# Mutations in a minibinder against mouse major urinary protein 4

Target, major urinary protein 4 from Mus musculus: EEATSKGQNLNVEKINGEWFSILLASDKREKIEEHGSMRVFVEHIHVLENSLAFKFHTVIDGECSEIFLVADKTEKAGEYSVMYDGFNTFTILKTDYDNYIMFHLINEKDGKTFQLMELYGRKADLNSDIKEKFVKLCEEHGIIKENIIDLTKTNRCLKARE

Starting minibinder: MTREELIAFMKIAIRTAKRFIRQIEINEALGGKLPSYFAKSPDGKPILKEQLAKAQKILKELQ

In silico complex, binder last:
């Protein structure tokens, strides 16, 4: 079962549970580089009535630390918002619930915007055809391949999840 | 996902937010380096306080 790219008819309850960060992309690369505010690694999504509660890890001074963020539904169906290094709105671009989920986020701060795109997997890695689909979607949003980081080849704090 | 699992999740989120707020306050007093986005940005502490309030509200509604 796969949700459409429009985000309509999404069964959000089915995205609940454990996830792993696989690919991370942005048209503002410094945000996703080491020490960037958006270089975070998902562990869990709890679906609530009017919000999504995320658990992430990030690396601070060489050590993995936990971050919790609650994002609220907006007036637009399928859209959520959260304040984190600016005002963020995001949607689920595509998911099959049981293997992968792809997010698109727009950050706004001081009249400037940037995009963030994320590929999560239910397991610690995904096959190449899903990764290639994500790369193509990034290009369609103006994010060049060089601004896509393969987090599976980095410290994503997997030991901290135990 | 059980209600108990969500309660435990929100309790940890609350504890973590409080710890980060305390770290920011300690760093402000001592002038040390700030190790995270929340500590380095002037809007980091207000964002943590907002997130703490959200987590506390959710926990209250679950109990």
């Amino acid at each position: 079962e796969e949700a459409t790219s429009k985000g309509q008819n999404l069964n959000v309850e089915k995205i609940n549970g454990e996830w792993f960060s696989i690919l991370l992309a942005s048209d503002k690369r410094e945000k996703i580089e080491e020490h960037g505010s958006m270089r975070v690694f998902v562990e869990h999504i709890h679906v609530l009535e009017n919000s999504l509660a995320f658990k992430f890890h990030t690396v601070i001074d060489g050590e993995c630390s936990e971050i919790f963020l609650v994002a609220d539904k907006t007036e637009k169906a399928g859209e959520y918002s959260v304040m984190y290094d600016g005002f963020n709105t995001f949607t689920i671009l595509k998911t099959d619930y049981d293997n992968y989920i792809m997010f698109h986020l727009i950050n706004e701060k001081d009249g400037k915007t940037f995009q963030l795109m994320e590929l999560y997997g239910r397991k610690a890695d995904l096959n190449s055809d899903i990764k290639e689909k994500f790369v193509k979607l990034c290009e369609e949003h103006g994010i060049i391949k060089e601004n896509i980081i393969d987090l599976t080849k980095t410290n994503r704090c997997l030991k901290a999840r135990e | 996902m059980t209600r108990e699992e969500l309660i435990a999740f929100m309790k940890i989120a609350i504890r973590t937010a409080k710890r980060f707020i305390r770290q920011i306050e300690i760093n402000e007093a001592l002038g040390g380096k700030l190790p995270s986005y929340f500590a380095k940005s002037p809007d980091g502490k207000p964002i943590l306080k907002e997130q703490l309030a959200k987590a506390q509200k959710i926990l209250k509604e679950l109990q």

All structures and binding effects described here come from computation, not measurement.

## Step 1: A13L

It seems that A13L, placed in the starting design, is highly unfavorable to predicted binding. A13, in the binder's first helix, rests its methyl group against target F68. With leucine, no reliable binding mode emerges. The branched side chain may fit poorly beside the ring.

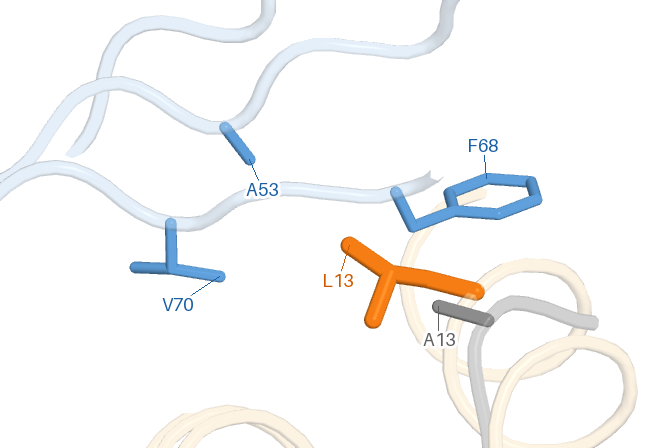
A13L near target A53, F68 and V70, with the old side chain gray, the new one orange and target residues blue. Here and below, any dashes link polar atoms that lie close in one sampled model; the text counts only contacts that most of the models share.

## Step 2: M1Q

If tested, M1Q should come out far ahead of the starting design. The binder's N-terminal methionine only leans on target H46. Glutamine hydrogen-bonds to target N16, H46 and the V47 backbone. Its amide, both donor and acceptor, appears to suit this polar patch enough to outweigh contacts lost by binder loop residues 35 to 37. M1Q is carried forward.

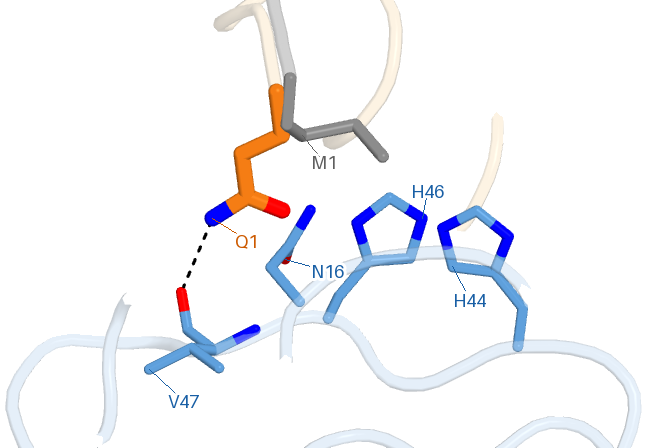
M1Q with target N16, H44, H46 and V47.

## Step 3: A13L and Q51F

Our model suggests that A13L with Q51F severely hinders recognition of the target. Q51, in the binder's second helix, normally touches target L69 and V70 and hydrogen-bonds to the V70 backbone, a bond a phenyl ring cannot make. The variant has no dependable pose, but A13L alone had that effect too, so the cost of Q51F is unknown.

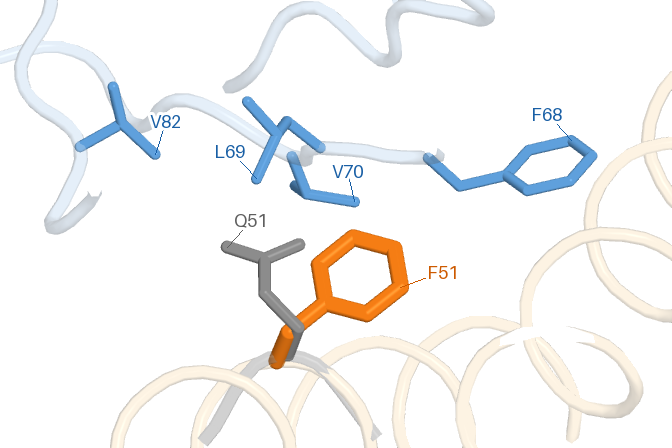
Q51F, laid onto the earlier pose, near target L69 and V70.

## Step 4: Q1M and A13Y

The Q1M, A13Y variant is predicted to be a far worse binder than the best design so far. It gives up the N-terminal amide, puts a bulky ring where alanine meets target F68, and cannot be placed with confidence. Since the starting design docks with M1, the tyrosine probably contributes.

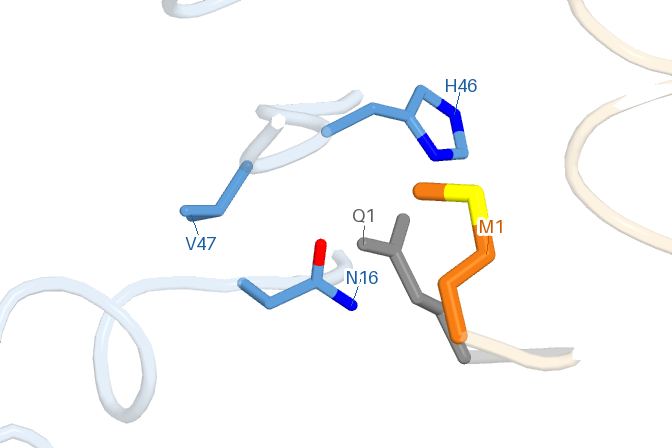
Q1M beside target N16, H46 and V47.

## Step 5: Q51E

Q51E seems strongly unfavorable to modelled binding. Glutamate keeps the hydrogen bond to the target V70 backbone but loses the packing against L69 and V70. Binder F38 and I47 also lose contacts. Since the two side chains have nearly the same shape, the likely cause is a charge that is costly to bury beside nonpolar residues.

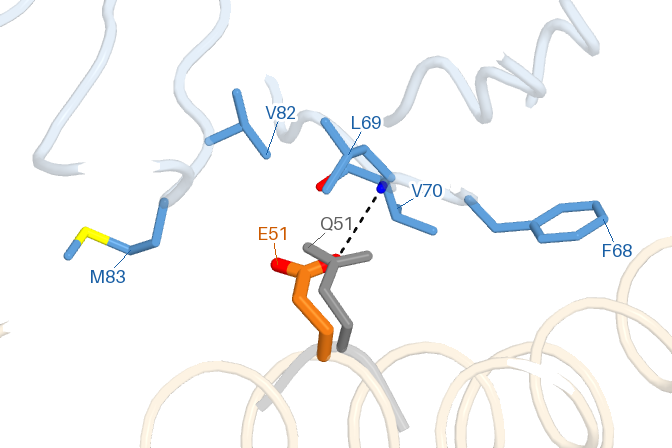
Q51E among target F68, L69, V70, V82 and M83.

## Step 6: Y37F and Q51E

If tested, Y37F with Q51E should fall far behind the best design so far. Binder Y37 lies against target S37, Y84 and D85 and hydrogen-bonds to D85. Phenylalanine lacks its hydroxyl, and no trustworthy pose results, although Q51E could account for the poor ranking by itself.

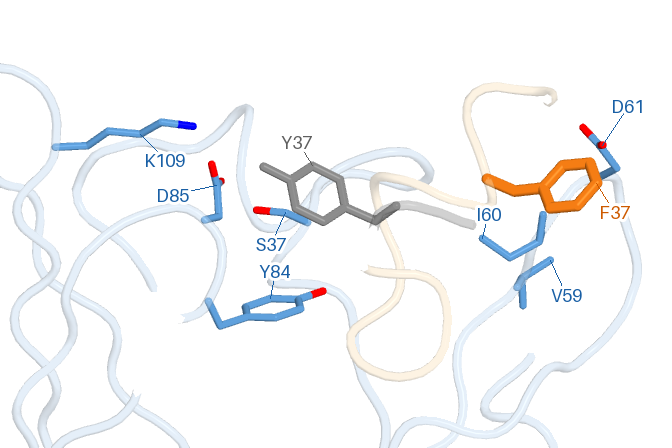
Y37F, laid onto the earlier pose, near target S37, Y84 and D85.

## Step 7: Y37E and I58T

The model suggests that Y37E with I58T greatly weakens recognition. Binder E37 loses the tyrosine's contacts and only grazes target I60. In the second helix, T58 scarcely reaches target L48 and V70, against which isoleucine sits closely. Both mutations remove nonpolar surface, and either could be responsible.

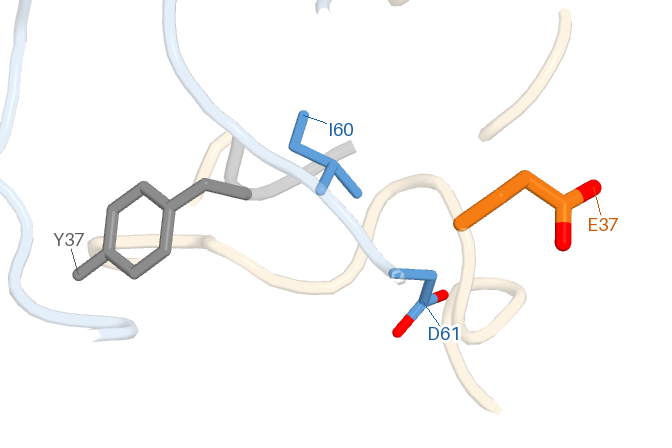
Y37E near target I60 and D61, with the old binder laid onto the new pose.

## Step 8: S36L and K54R

In the prediction, the S36L, K54R variant looks like a much poorer binder. Arginine retains the salt bridge to target D72 and the contact with V70, but loses lysine's hydrogen bond to the V70 backbone. In the binder loop, S36 brushes target I60 while L36 finds no lasting partner. Binder F38 and I47 lose packing too, and the two mutations cannot be judged separately.

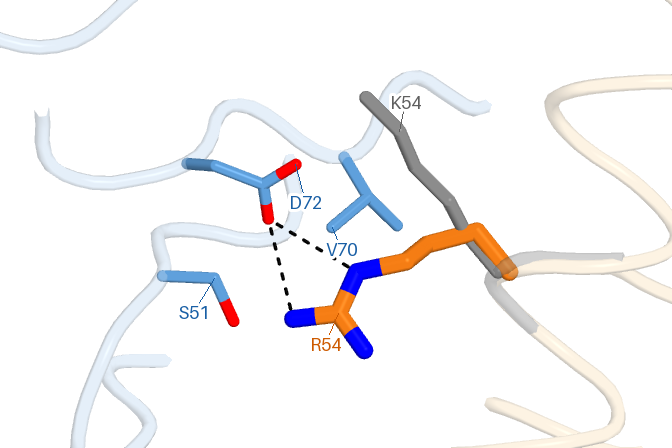
K54R with target S51, V70 and D72.

## Step 9: A13S and I58E

Together, A13S and I58E seem very unfavorable to computed binding. Serine still meets target F68. Glutamate keeps contact with target L48 and gains a hydrogen bond to S51, but leaves V70. That bond may be poor compensation for placing charge on a hydrophobic patch, though serine could share the blame.

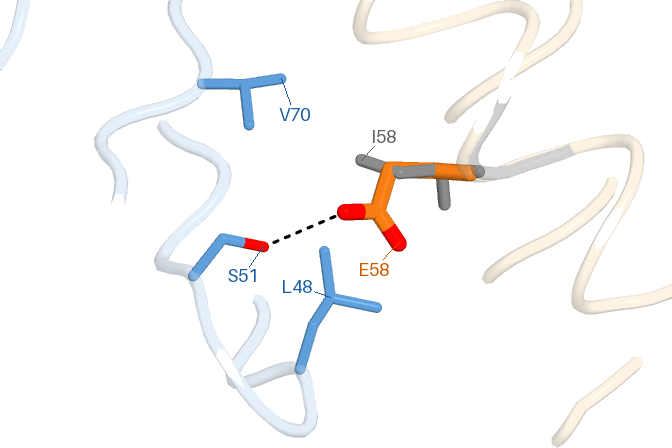
I58E with target L48, S51 and V70.

## Step 10: A13F

A13F is expected to come out behind the best design so far. The ring extends alanine's contact with target F68 to L69 and V70. However, binder K54 loses its hydrogen bond to the target V70 backbone, and binder I47 leaves target Y84. The added bulk apparently unsettles the second helix.

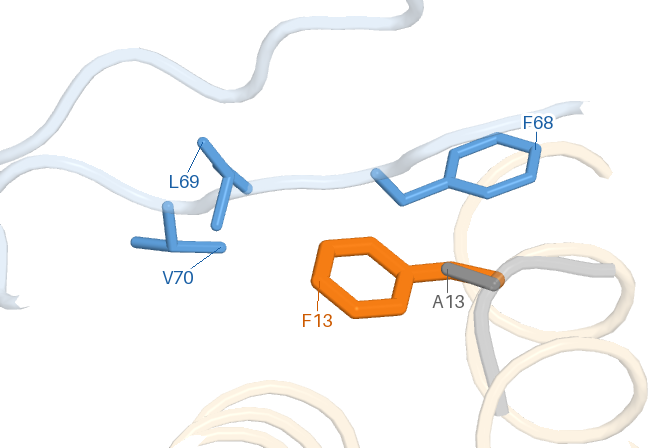
A13F beside target F68, L69 and V70.

## Step 11: I12E and S36V

Our model suggests that I12E with S36V enhances recognition. In the first helix, E12 preserves isoleucine's packing against target F68 but approaches the like charge of target E66. Binder V36 gives up serine's faint touch on target I60. These contacts do not explain the gain. Both mutations are carried forward.

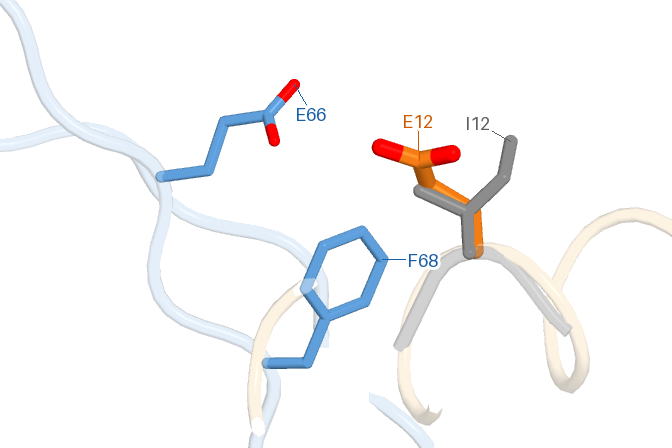
I12E beside target E66 and F68.

## Step 12: F9S and E50Y

The F9S, E50Y variant is predicted to bind far worse than the best design so far, and its pose is uncertain. From the first helix, F9 spans target H46, A53, K55 and F68, a surface serine is too small to cover. Binder E50 merely skims target M83, so the lost ring is the likelier cause.

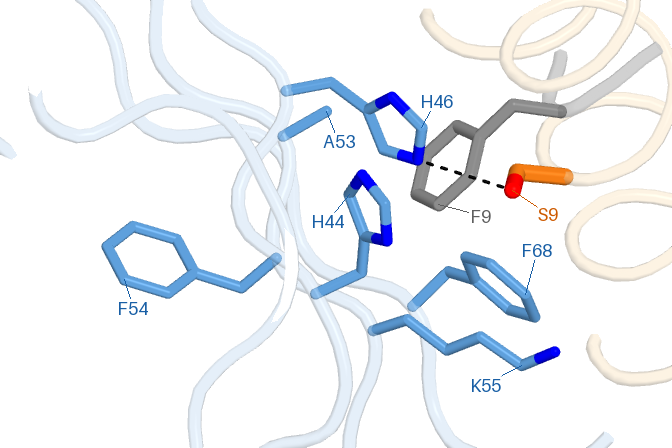
F9S among target H46, A53, K55 and F68.

## Step 13: A13W and F38L

It seems that A13W with F38L is very damaging to predicted binding. Tryptophan reaches beyond target F68 to L69 and V70, while binder Q51 loses its packing on those two residues. Binder L38 loses phenylalanine's contact with target I67. The pose shifts, and new loop contacts, including a salt bridge from binder K33 to target D61, evidently do not compensate.

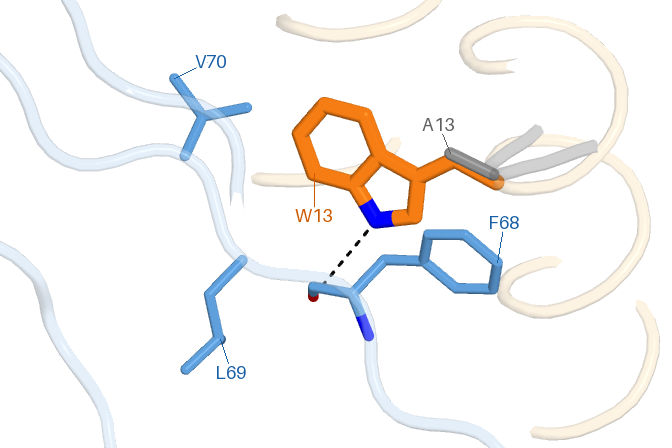
A13W with target F68, L69 and V70.

## Step 14: I47Y

If tested, I47Y should come out about level with the best design so far. This second-helix isoleucine lightly touches target M83 and D85, whereas tyrosine lies against M83, Y84 and D85 and hydrogen-bonds to the G86 backbone. The extra contacts bring no clear benefit, and I47 stays.

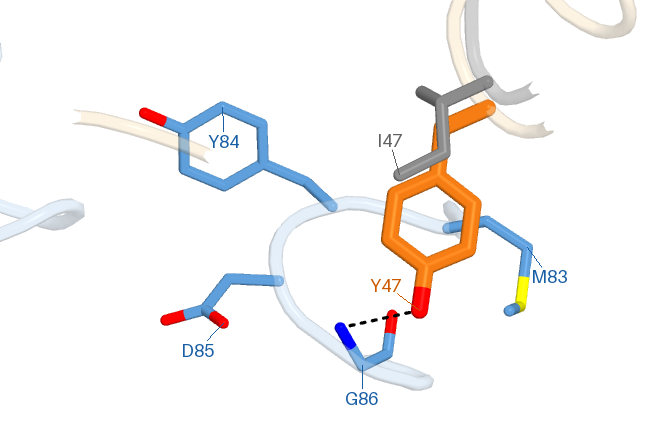
I47Y with target M83, Y84, D85 and G86.

## Step 15: F38K and Q51E

The model indicates that F38K with Q51E hinders recognition. Lysine loses the ring's contact with target I67, and glutamate again keeps only the bond to the target V70 backbone. New contacts from binder K40 to target I60, and from binder P42 and D43 to target D85, may soften the loss.

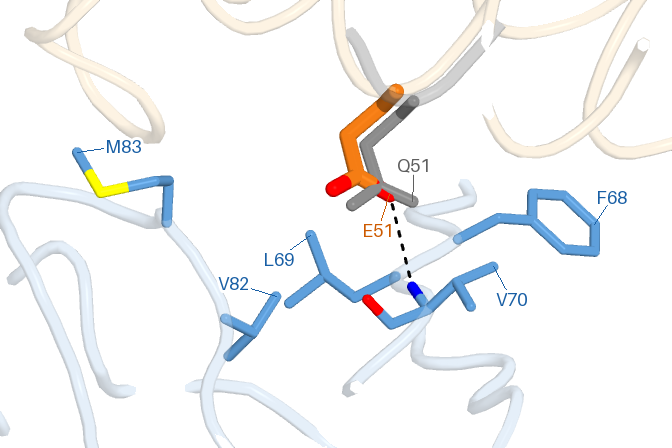
Q51E near target L69, V70 and M83.

## Step 16: A13F and V36A

As modelled, the A13F, V36A variant looks like a worse binder. Neither residue at binder position 36 holds a steady contact. F13 again spreads over target F68, L69 and V70 while binder K54 loses its backbone hydrogen bond, echoing step 10 and pointing to the ring.

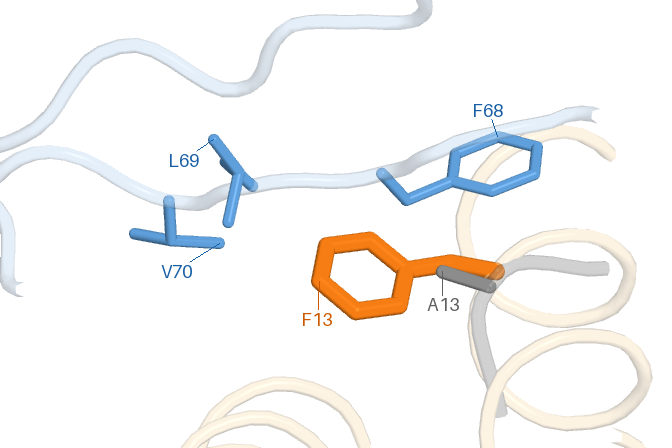
A13F near target F68, L69 and V70.

## Step 17: F20D and G44M

F20D with G44M seems highly favorable to predicted binding. In the second helix, M44 reaches target Y84 where glycine had no stable contact. In the first, F20 only grazes target S65 and E66, and D20 just E66. Binder Y37 also gains packing and hydrogen bonds with target D61. Methionine against an aromatic ring is a plausible source of the gain, but neither mutation is tested alone. Both are kept.

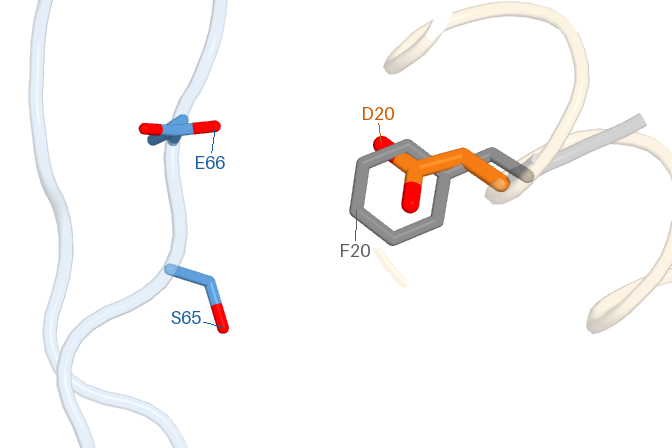
F20D near target S65 and E66.

## What the target asks of a binder

The best design overall carries M1Q, I12E, F20D, S36V and G44M: QTREELIAFMKEAIRTAKRDIRQIEINEALGGKLPVYFAKSPDMKPILKEQLAKAQKILKELQ

It is predicted to bind far better than the starting design, with a confidently modelled interface.

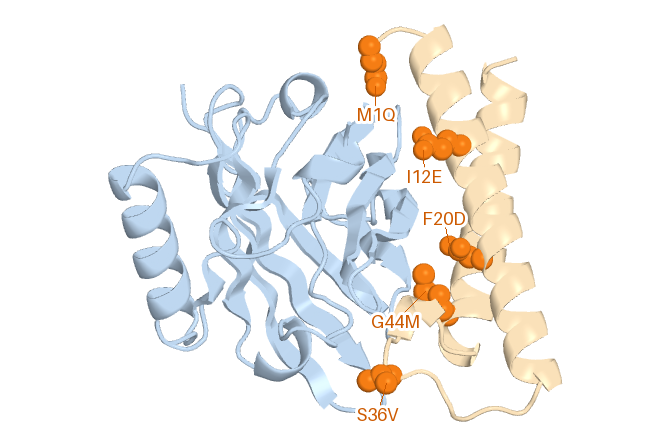
The final complex, with the target pale blue, the binder pale orange and side chains that differ from the start as orange spheres.

The predictions favor nonpolar packing on the target's strands. Aromatic binder F9 covers target H46, A53, K55 and F68, small A13 sits against target F68, and aliphatic L6 and I58 meet target L48. Polar anchors complete the fit: an amide at binder position 1 for target N16, H46 and V47, a neutral amide at 51 for the target V70 backbone, and lysine at 54 for both that backbone and target D72.

At the target's loops, the favored design sets binder Y37 against target H35, I60 and D61, and gathers hydrophobic binder F38, M44 and I47 around target Y84. Along the first helix, binder E12 and R19 form salt bridges with target K55 and E66, respectively.

The predictions argue most directly against large side chains at binder position 13 and negative charge at 51. On the weaker evidence of paired mutations, they also discourage removing the rings at 9, 37 and 38, making 58 polar, or replacing K54 with arginine. Added contact is not enough in itself, especially when it costs an existing anchor.